User: The target is an anti-sigma factor antagonist from Nitrospirota: MQVSERQEGDATIVKLEGRFDFANRRVFKDTIDRVQSSSSQRVILDLEGVSFVDSSALGLLVIAHQQFKTRQQRLSLAHPQPYVRQVLELANVPKMIPVYSTVREAVAAAGEAMTAVR

The starting design is a 90-residue minibinder: QNSPVKKLKIYVKIFIEAMFFEIIDYMNGDESLESVLSNMDPLIEALKEFYESFIEEDSDIDEEEAKSQFKEAISTMKELRKKLEKLKNQ

Predicted structure:
Amino acid sequence: MQVSERQEGDATIVKLEGRFDFANRRVFKDTIDRVQSSSSQRVILDLEGVSFVDSSALGLLVIAHQQFKTRQQRLSLAHPQPYVRQVLELANVPKMIPVYSTVREAVAAAGEAMTAVR
Amino acid sequence: QNSPVKKLKIYVKIFIEAMFFEIIDYMNGDESLESVLSNMDPLIEALKEFYESFIEEDSDIDEEEAKSQFKEAISTMKELRKKLEKLKNQ
């Protein structure tokens, strides 16, 4: 699994490419630790390049969500492909972690939340 | 088929499996014991938060069955954490 990072406004966009599964747990955990150490208050996982997720990945998303929440950071997911979207919905992930159809929508939601606070 | 209690069973399974995957990370030498214990706490809290939200959103749920499943799941997760924590003291 390949990982890249970029900034868009006040959000850190973390792009995952390949399989998000048990074999790639270390890559994901190291990425989350690194991003949590930054001062970004909003983190968006770009799932466009993710071809597969398993139950290990679902658990990692739950752990990451709560870890970010403890640090007053917010995690959201963007652009899951159809299969990955179905898996996330079956596991009720959207009830816990916001899921957006595109990264642009995820960034807009983060910016709107900051604007609403004034 | 998709009764509220059946959906809760699926979700509980994900949390319990996540506990076991953290234990496997420790056994494989990929995580320290302290790191795994630290990751288990968010999982337990997330299930508690999900259950509270789940009960509030669905008035048709069999509350006795759902409460039983939730309590059993939380007890299982806490017991796994406690057993793993005993290794720190050995």

How does it sit on the target?

Advisor: All structures and binding outcomes here are computed, not measured. The binder lays two helices against a mostly helical surface. On its first helix, Y11, I14, F15 and F21 cover target residues including F22, L58, V62, A91 and M96. Binder E22, D25 and the loop residue E31 form salt bridges with a basic patch, the target's R25, R26 and K29. The second helix runs along the target's V62, I63, Q66 and Q67, with salt bridges to K69 and K95.

User: Say the first candidate carries E31G+N39S. Gain, loss, or no real change in predicted binding?

Advisor: A large loss, with no reliable placement on the target. Glycine cannot make binder E31's salt bridges to target R26 and K29, and serine may be too short to reach target I63 and Q67 as N39 does. Either change could be responsible.

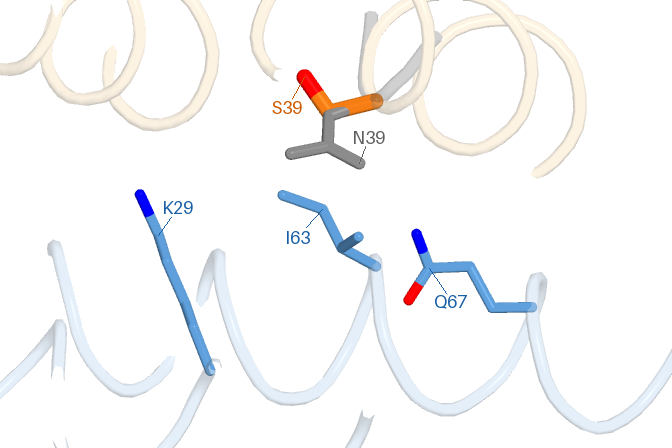
N39S near target K29, I63 and Q67, with the old side chain gray, the new one orange and target residues blue. The close-ups each come from a single predicted structure, whose polar contacts are dashed; the discussion ignores those that don't recur across predictions.

User: How does E22D fare against the working design?

Advisor: Far worse in the prediction, and its pose is uncertain. Binder E22 pairs with target R25 and K29 while resting on I63. Aspartate keeps the charge but is one carbon shorter, so reach probably matters.

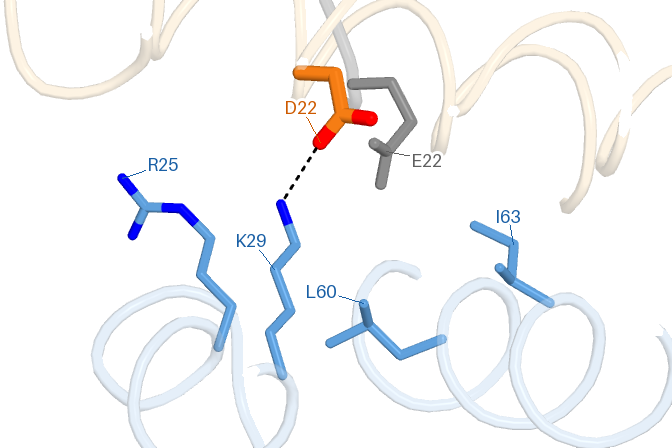
E22D with target R25, K29, L60 and I63.

User: Does F50L improve the predicted affinity?

Advisor: No, it holds about steady. Binder F50 only grazes target N92 and K95, and leucine grazes just N92, so there seems little to lose. Elsewhere, binder F21 picks up target R25, and binder E31 lets go of target R26.

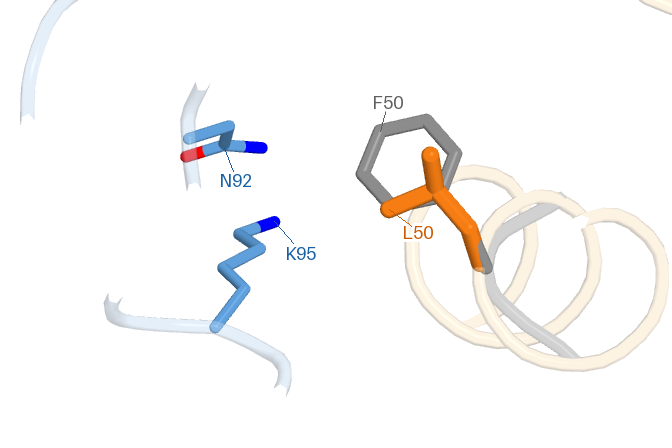
F50L beside target N92 and K95.

User: Is A46E likely to harm binding?

Advisor: Yes, likely very harmful, and no convincing complex emerges. Binder A46 sits against target Q66, where a longer, charged side chain may not fit.

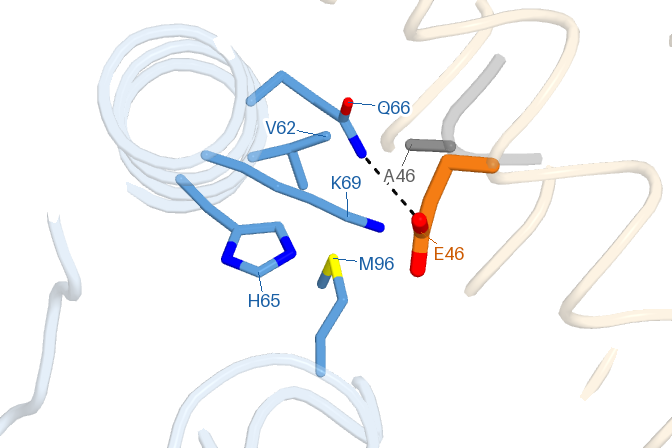
A46E among target V62, H65, Q66, K69 and M96.

User: With D25Y, is the prediction a gain, a loss, or no real change?

Advisor: A large loss, again without a dependable pose. Binder D25 forms salt bridges with target R25 and K29. Tyrosine removes the charge and adds a bulky ring, and either could upset that pairing.

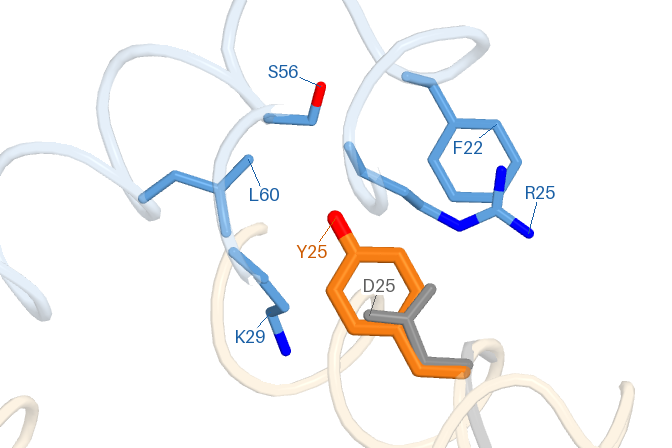
D25Y with target F22, R25, K29, S56 and L60.

User: How does Y11F+P42N compare with the working design?

Advisor: It is predicted to fare better and becomes the working design. Binder F11 touches target A91, N92 and M96 just as tyrosine does, and binder N42 keeps proline's contact with target Q66, so the contacts don't explain the gain. Shedding a hydroxyl may suit a largely nonpolar patch, and removing proline may steady the second helix, but neither change is tested alone.

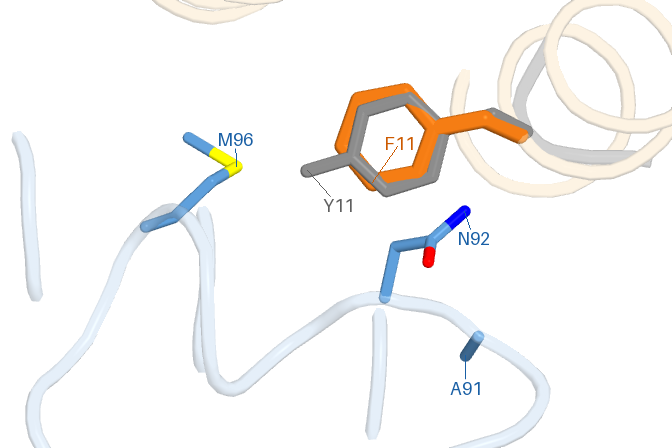
Y11F against target A91, N92 and M96.

User: Is S38R expected to raise affinity?

Advisor: No, it stays about level. Neither serine nor arginine at binder position 38 makes lasting contact with the target. The hydrogen bond from neighbouring N39 to target Q67 disappears at no evident cost.

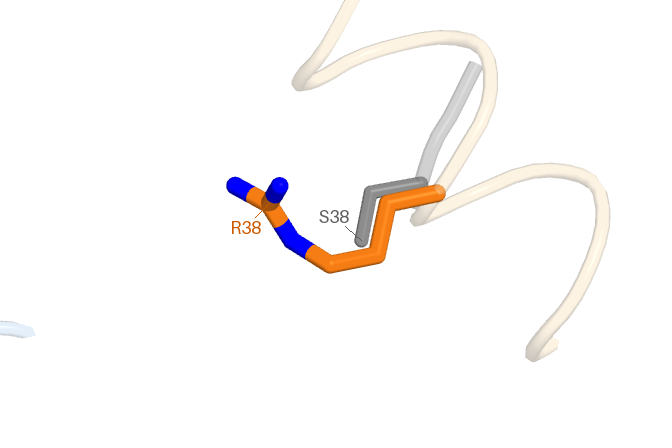
S38R, with no target residue close enough to draw.

User: Is E22D likely to be harmful now that the working design carries Y11F+P42N?

Advisor: Yes, the predicted loss is large here too. Aspartate keeps the salt bridge to target K29 but loses R25 and I63, supporting the idea that it is too short. Binder D30 takes over target R26 from binder E31, and new packing appears on target G59 and N92, without making up the difference.

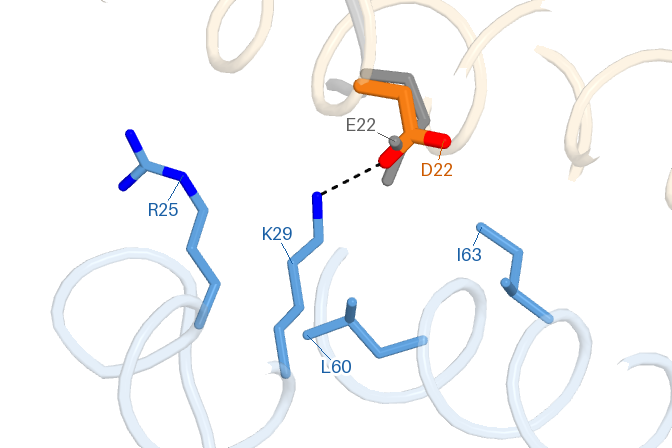
E22D in the updated design, near target R25, K29, L60 and I63.

User: Suppose we put in E22V. Gain, loss, or no real change?

Advisor: A large predicted loss. Valine forms neither of glutamate's salt bridges and only brushes target I63, although binder D30 now pairs with target R25. Taken with the aspartate results, this suggests the position needs both length and negative charge.

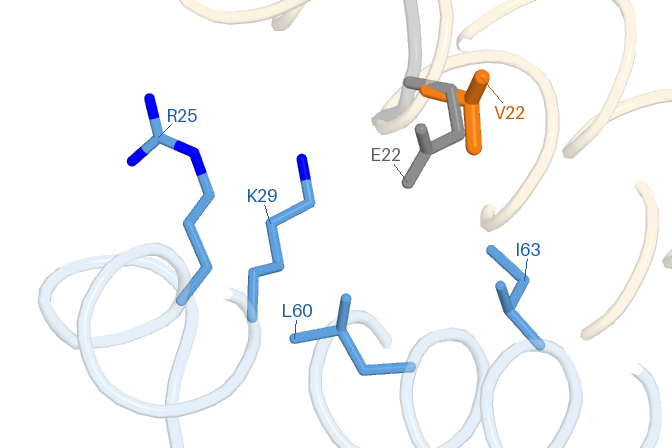
E22V facing target R25, K29, L60 and I63.

User: How does the I10W candidate fare?

Advisor: About equally, by prediction. Binder I10 hardly reaches target L90, whereas tryptophan lies against L90 and A91, and binder F50 gains contact with target N92. The extra contact brings no clear benefit, so I10 stays.

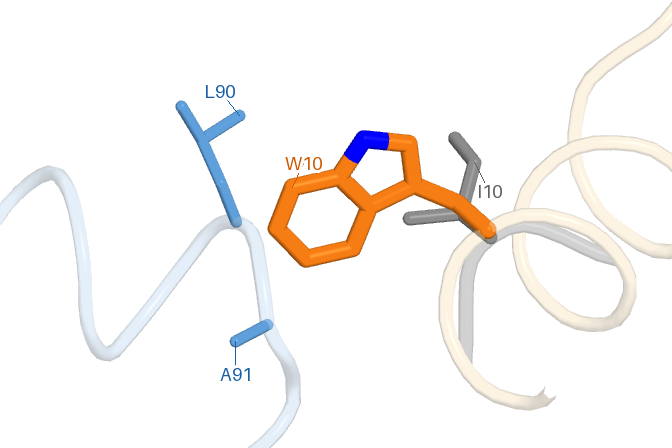
I10W beside target L90 and A91.

User: Does F50M improve the computed affinity?

Advisor: Yes, and it joins Y11F+P42N in the working design. In the preceding design, binder F50 rests on target K95; methionine instead settles against N92 and M96. Its long, flexible side chain may fit where a rigid ring or a shorter, branched leucine does not. Binder I10 also closes on target L90, and binder A46 gains target M96 while binder F15 loses it.

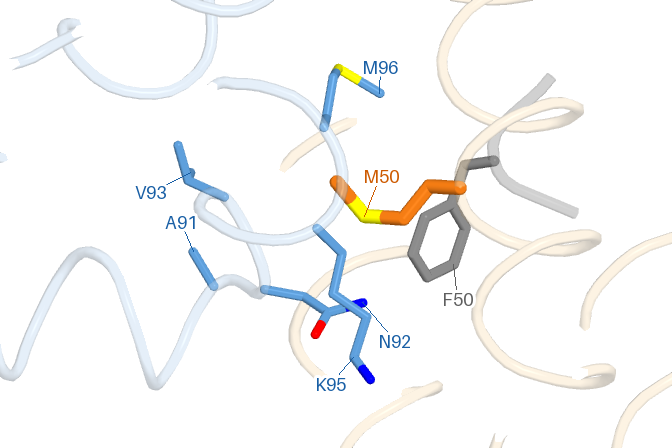
F50M with target A91, N92, V93, K95 and M96.

User: Is L43A likely to hurt binding?

Advisor: Yes, likely by a lot. Binder L43 spans target V62 and I63, while alanine reaches only I63. Despite new contacts along the second helix, binder I10 and I14 lose target L90 and A91, and binder E22 loses target R25. Leucine may help seat the whole interface.

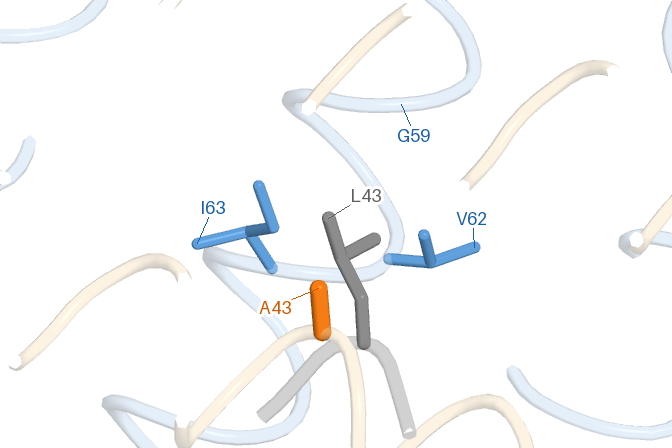
L43A opposite target G59, V62 and I63.

User: Would E31Q bring a gain, a loss, or no real change?

Advisor: A predicted loss. Glutamine still touches target K29, but glutamate's salt bridges to R26 and K29 are gone. The two side chains are similar in size, which points to the charge.

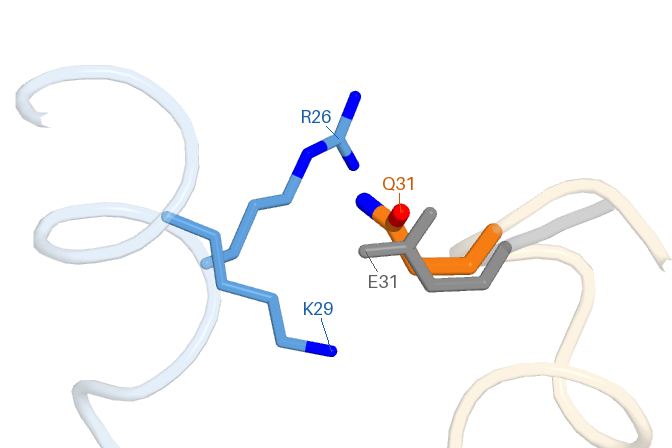
E31Q near target R26 and K29.

User: How does L43F measure up to the working design?

Advisor: It is predicted to fare far worse. Phenylalanine contacts target G59 and I63 rather than V62 and I63. Binder F11 shifts from target N92 toward V62 and M96, and binder E22 again loses target R25. As with alanine, a side chain of the wrong size may disturb how the helices sit.

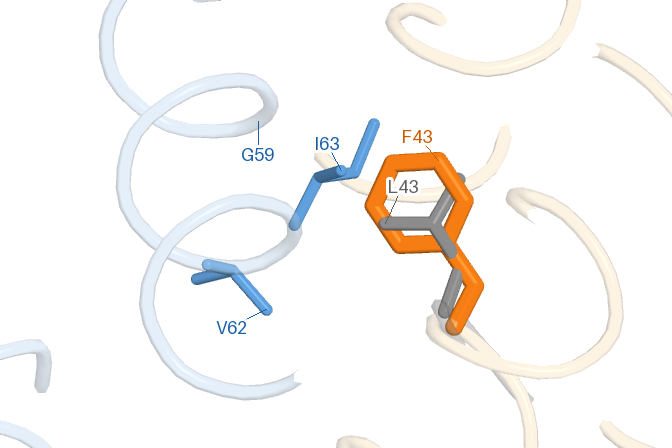
L43F against target G59, V62 and I63.

User: Does I10N improve affinity in the model?

Advisor: No, it drops. Binder I10 now packs against target L90, and the polar asparagine makes no stable contact. Binder A46 also loses target M96, and binder M50 trades target N92 for K95. Since tryptophan is tolerated earlier, nonpolar character probably matters more here than exact shape.

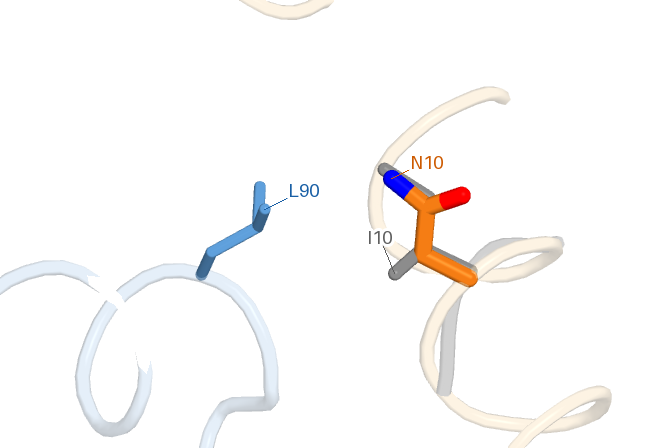
I10N beside target L90.

User: Is E22L+L43M likely to be harmful?

Advisor: Yes, likely very harmful. Binder L22 keeps target I63 but forms no salt bridges, while binder M43 keeps target V62 and I63 and adds Q66. Binder D25 also loses target K29, and binder N39 loses target I63 and Q67. The missing charge fits the E22V result, but methionine's share cannot be separated.

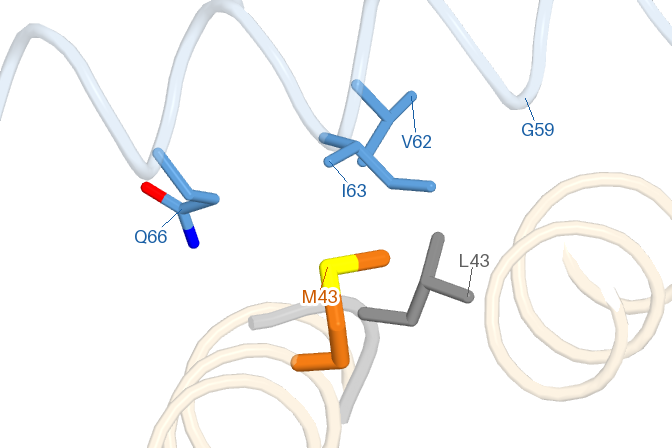
L43M with target G59, V62, I63 and Q66.

User: Say we introduce F15L. Gain, loss, or no real change?

Advisor: A predicted gain, and the change is kept. Leucine touches target V62 just as phenylalanine does, but its neighbours rearrange. Binder F11 leaves target N92 for V62 and M96, binder F21 gains target R25, and binder L43 gives up target V62. The smaller side chain may let the first helix settle more comfortably, though F11 shifts similarly with L43F, so that shift alone cannot explain the gain.

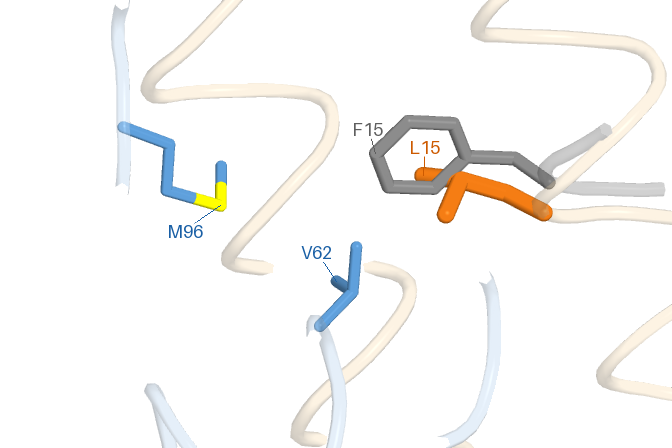
F15L near target V62 and M96.

User: Which design comes out best overall?

Advisor: The one carrying Y11F+F15L+P42N+F50M. It has a confidently modelled interface and is predicted to bind far better than the start.

Its sequence is: QNSPVKKLKIFVKILIEAMFFEIIDYMNGDESLESVLSNMDNLIEALKEMYESFIEEDSDIDEEEAKSQFKEAISTMKELRKKLEKLKNQ

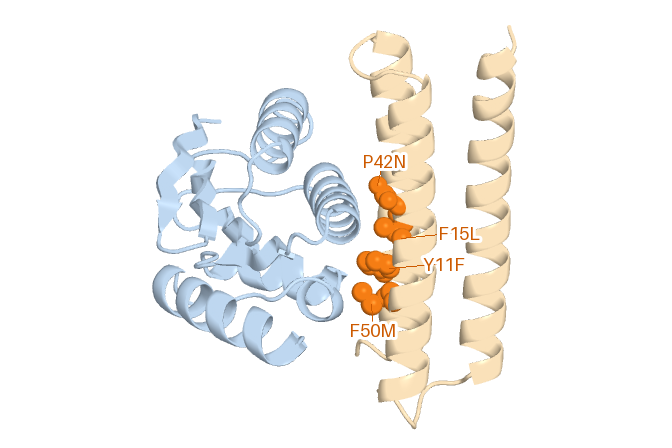
The final complex, with the target pale blue, the binder pale orange and side chains that differ from the start as orange spheres.

User: What does this target want from a binder?

Advisor: The predictions favor acidic side chains facing the target's basic patch around R25, R26 and K29. Binder position 22 does best with glutamate, long enough to reach both target R25 and K29, supported by aspartate at 25 and glutamate at 31.

They also favor well-fitted nonpolar side chains along the target's V62, I63, L90, A91 and M96. On the binder, that means leucine at 15 and 43, methionine at 50, a hydrophobic residue at 10 and a small alanine at 46. Binder F11 and N42 are supported only as a pair. Binder I14 and F21 add packing, E17 hydrogen-bonds to target S55, E49 pairs with target K69, and E57 and D58 pair with target K95, though none of these is varied.

The predictions argue against shortening binder E22, neutralizing the acids at 22, 25 or 31, swapping L43 for alanine or phenylalanine, and placing glutamate at 46 or asparagine at 10. Extra bulk at 10 and a positive charge at 38 bring no expected benefit.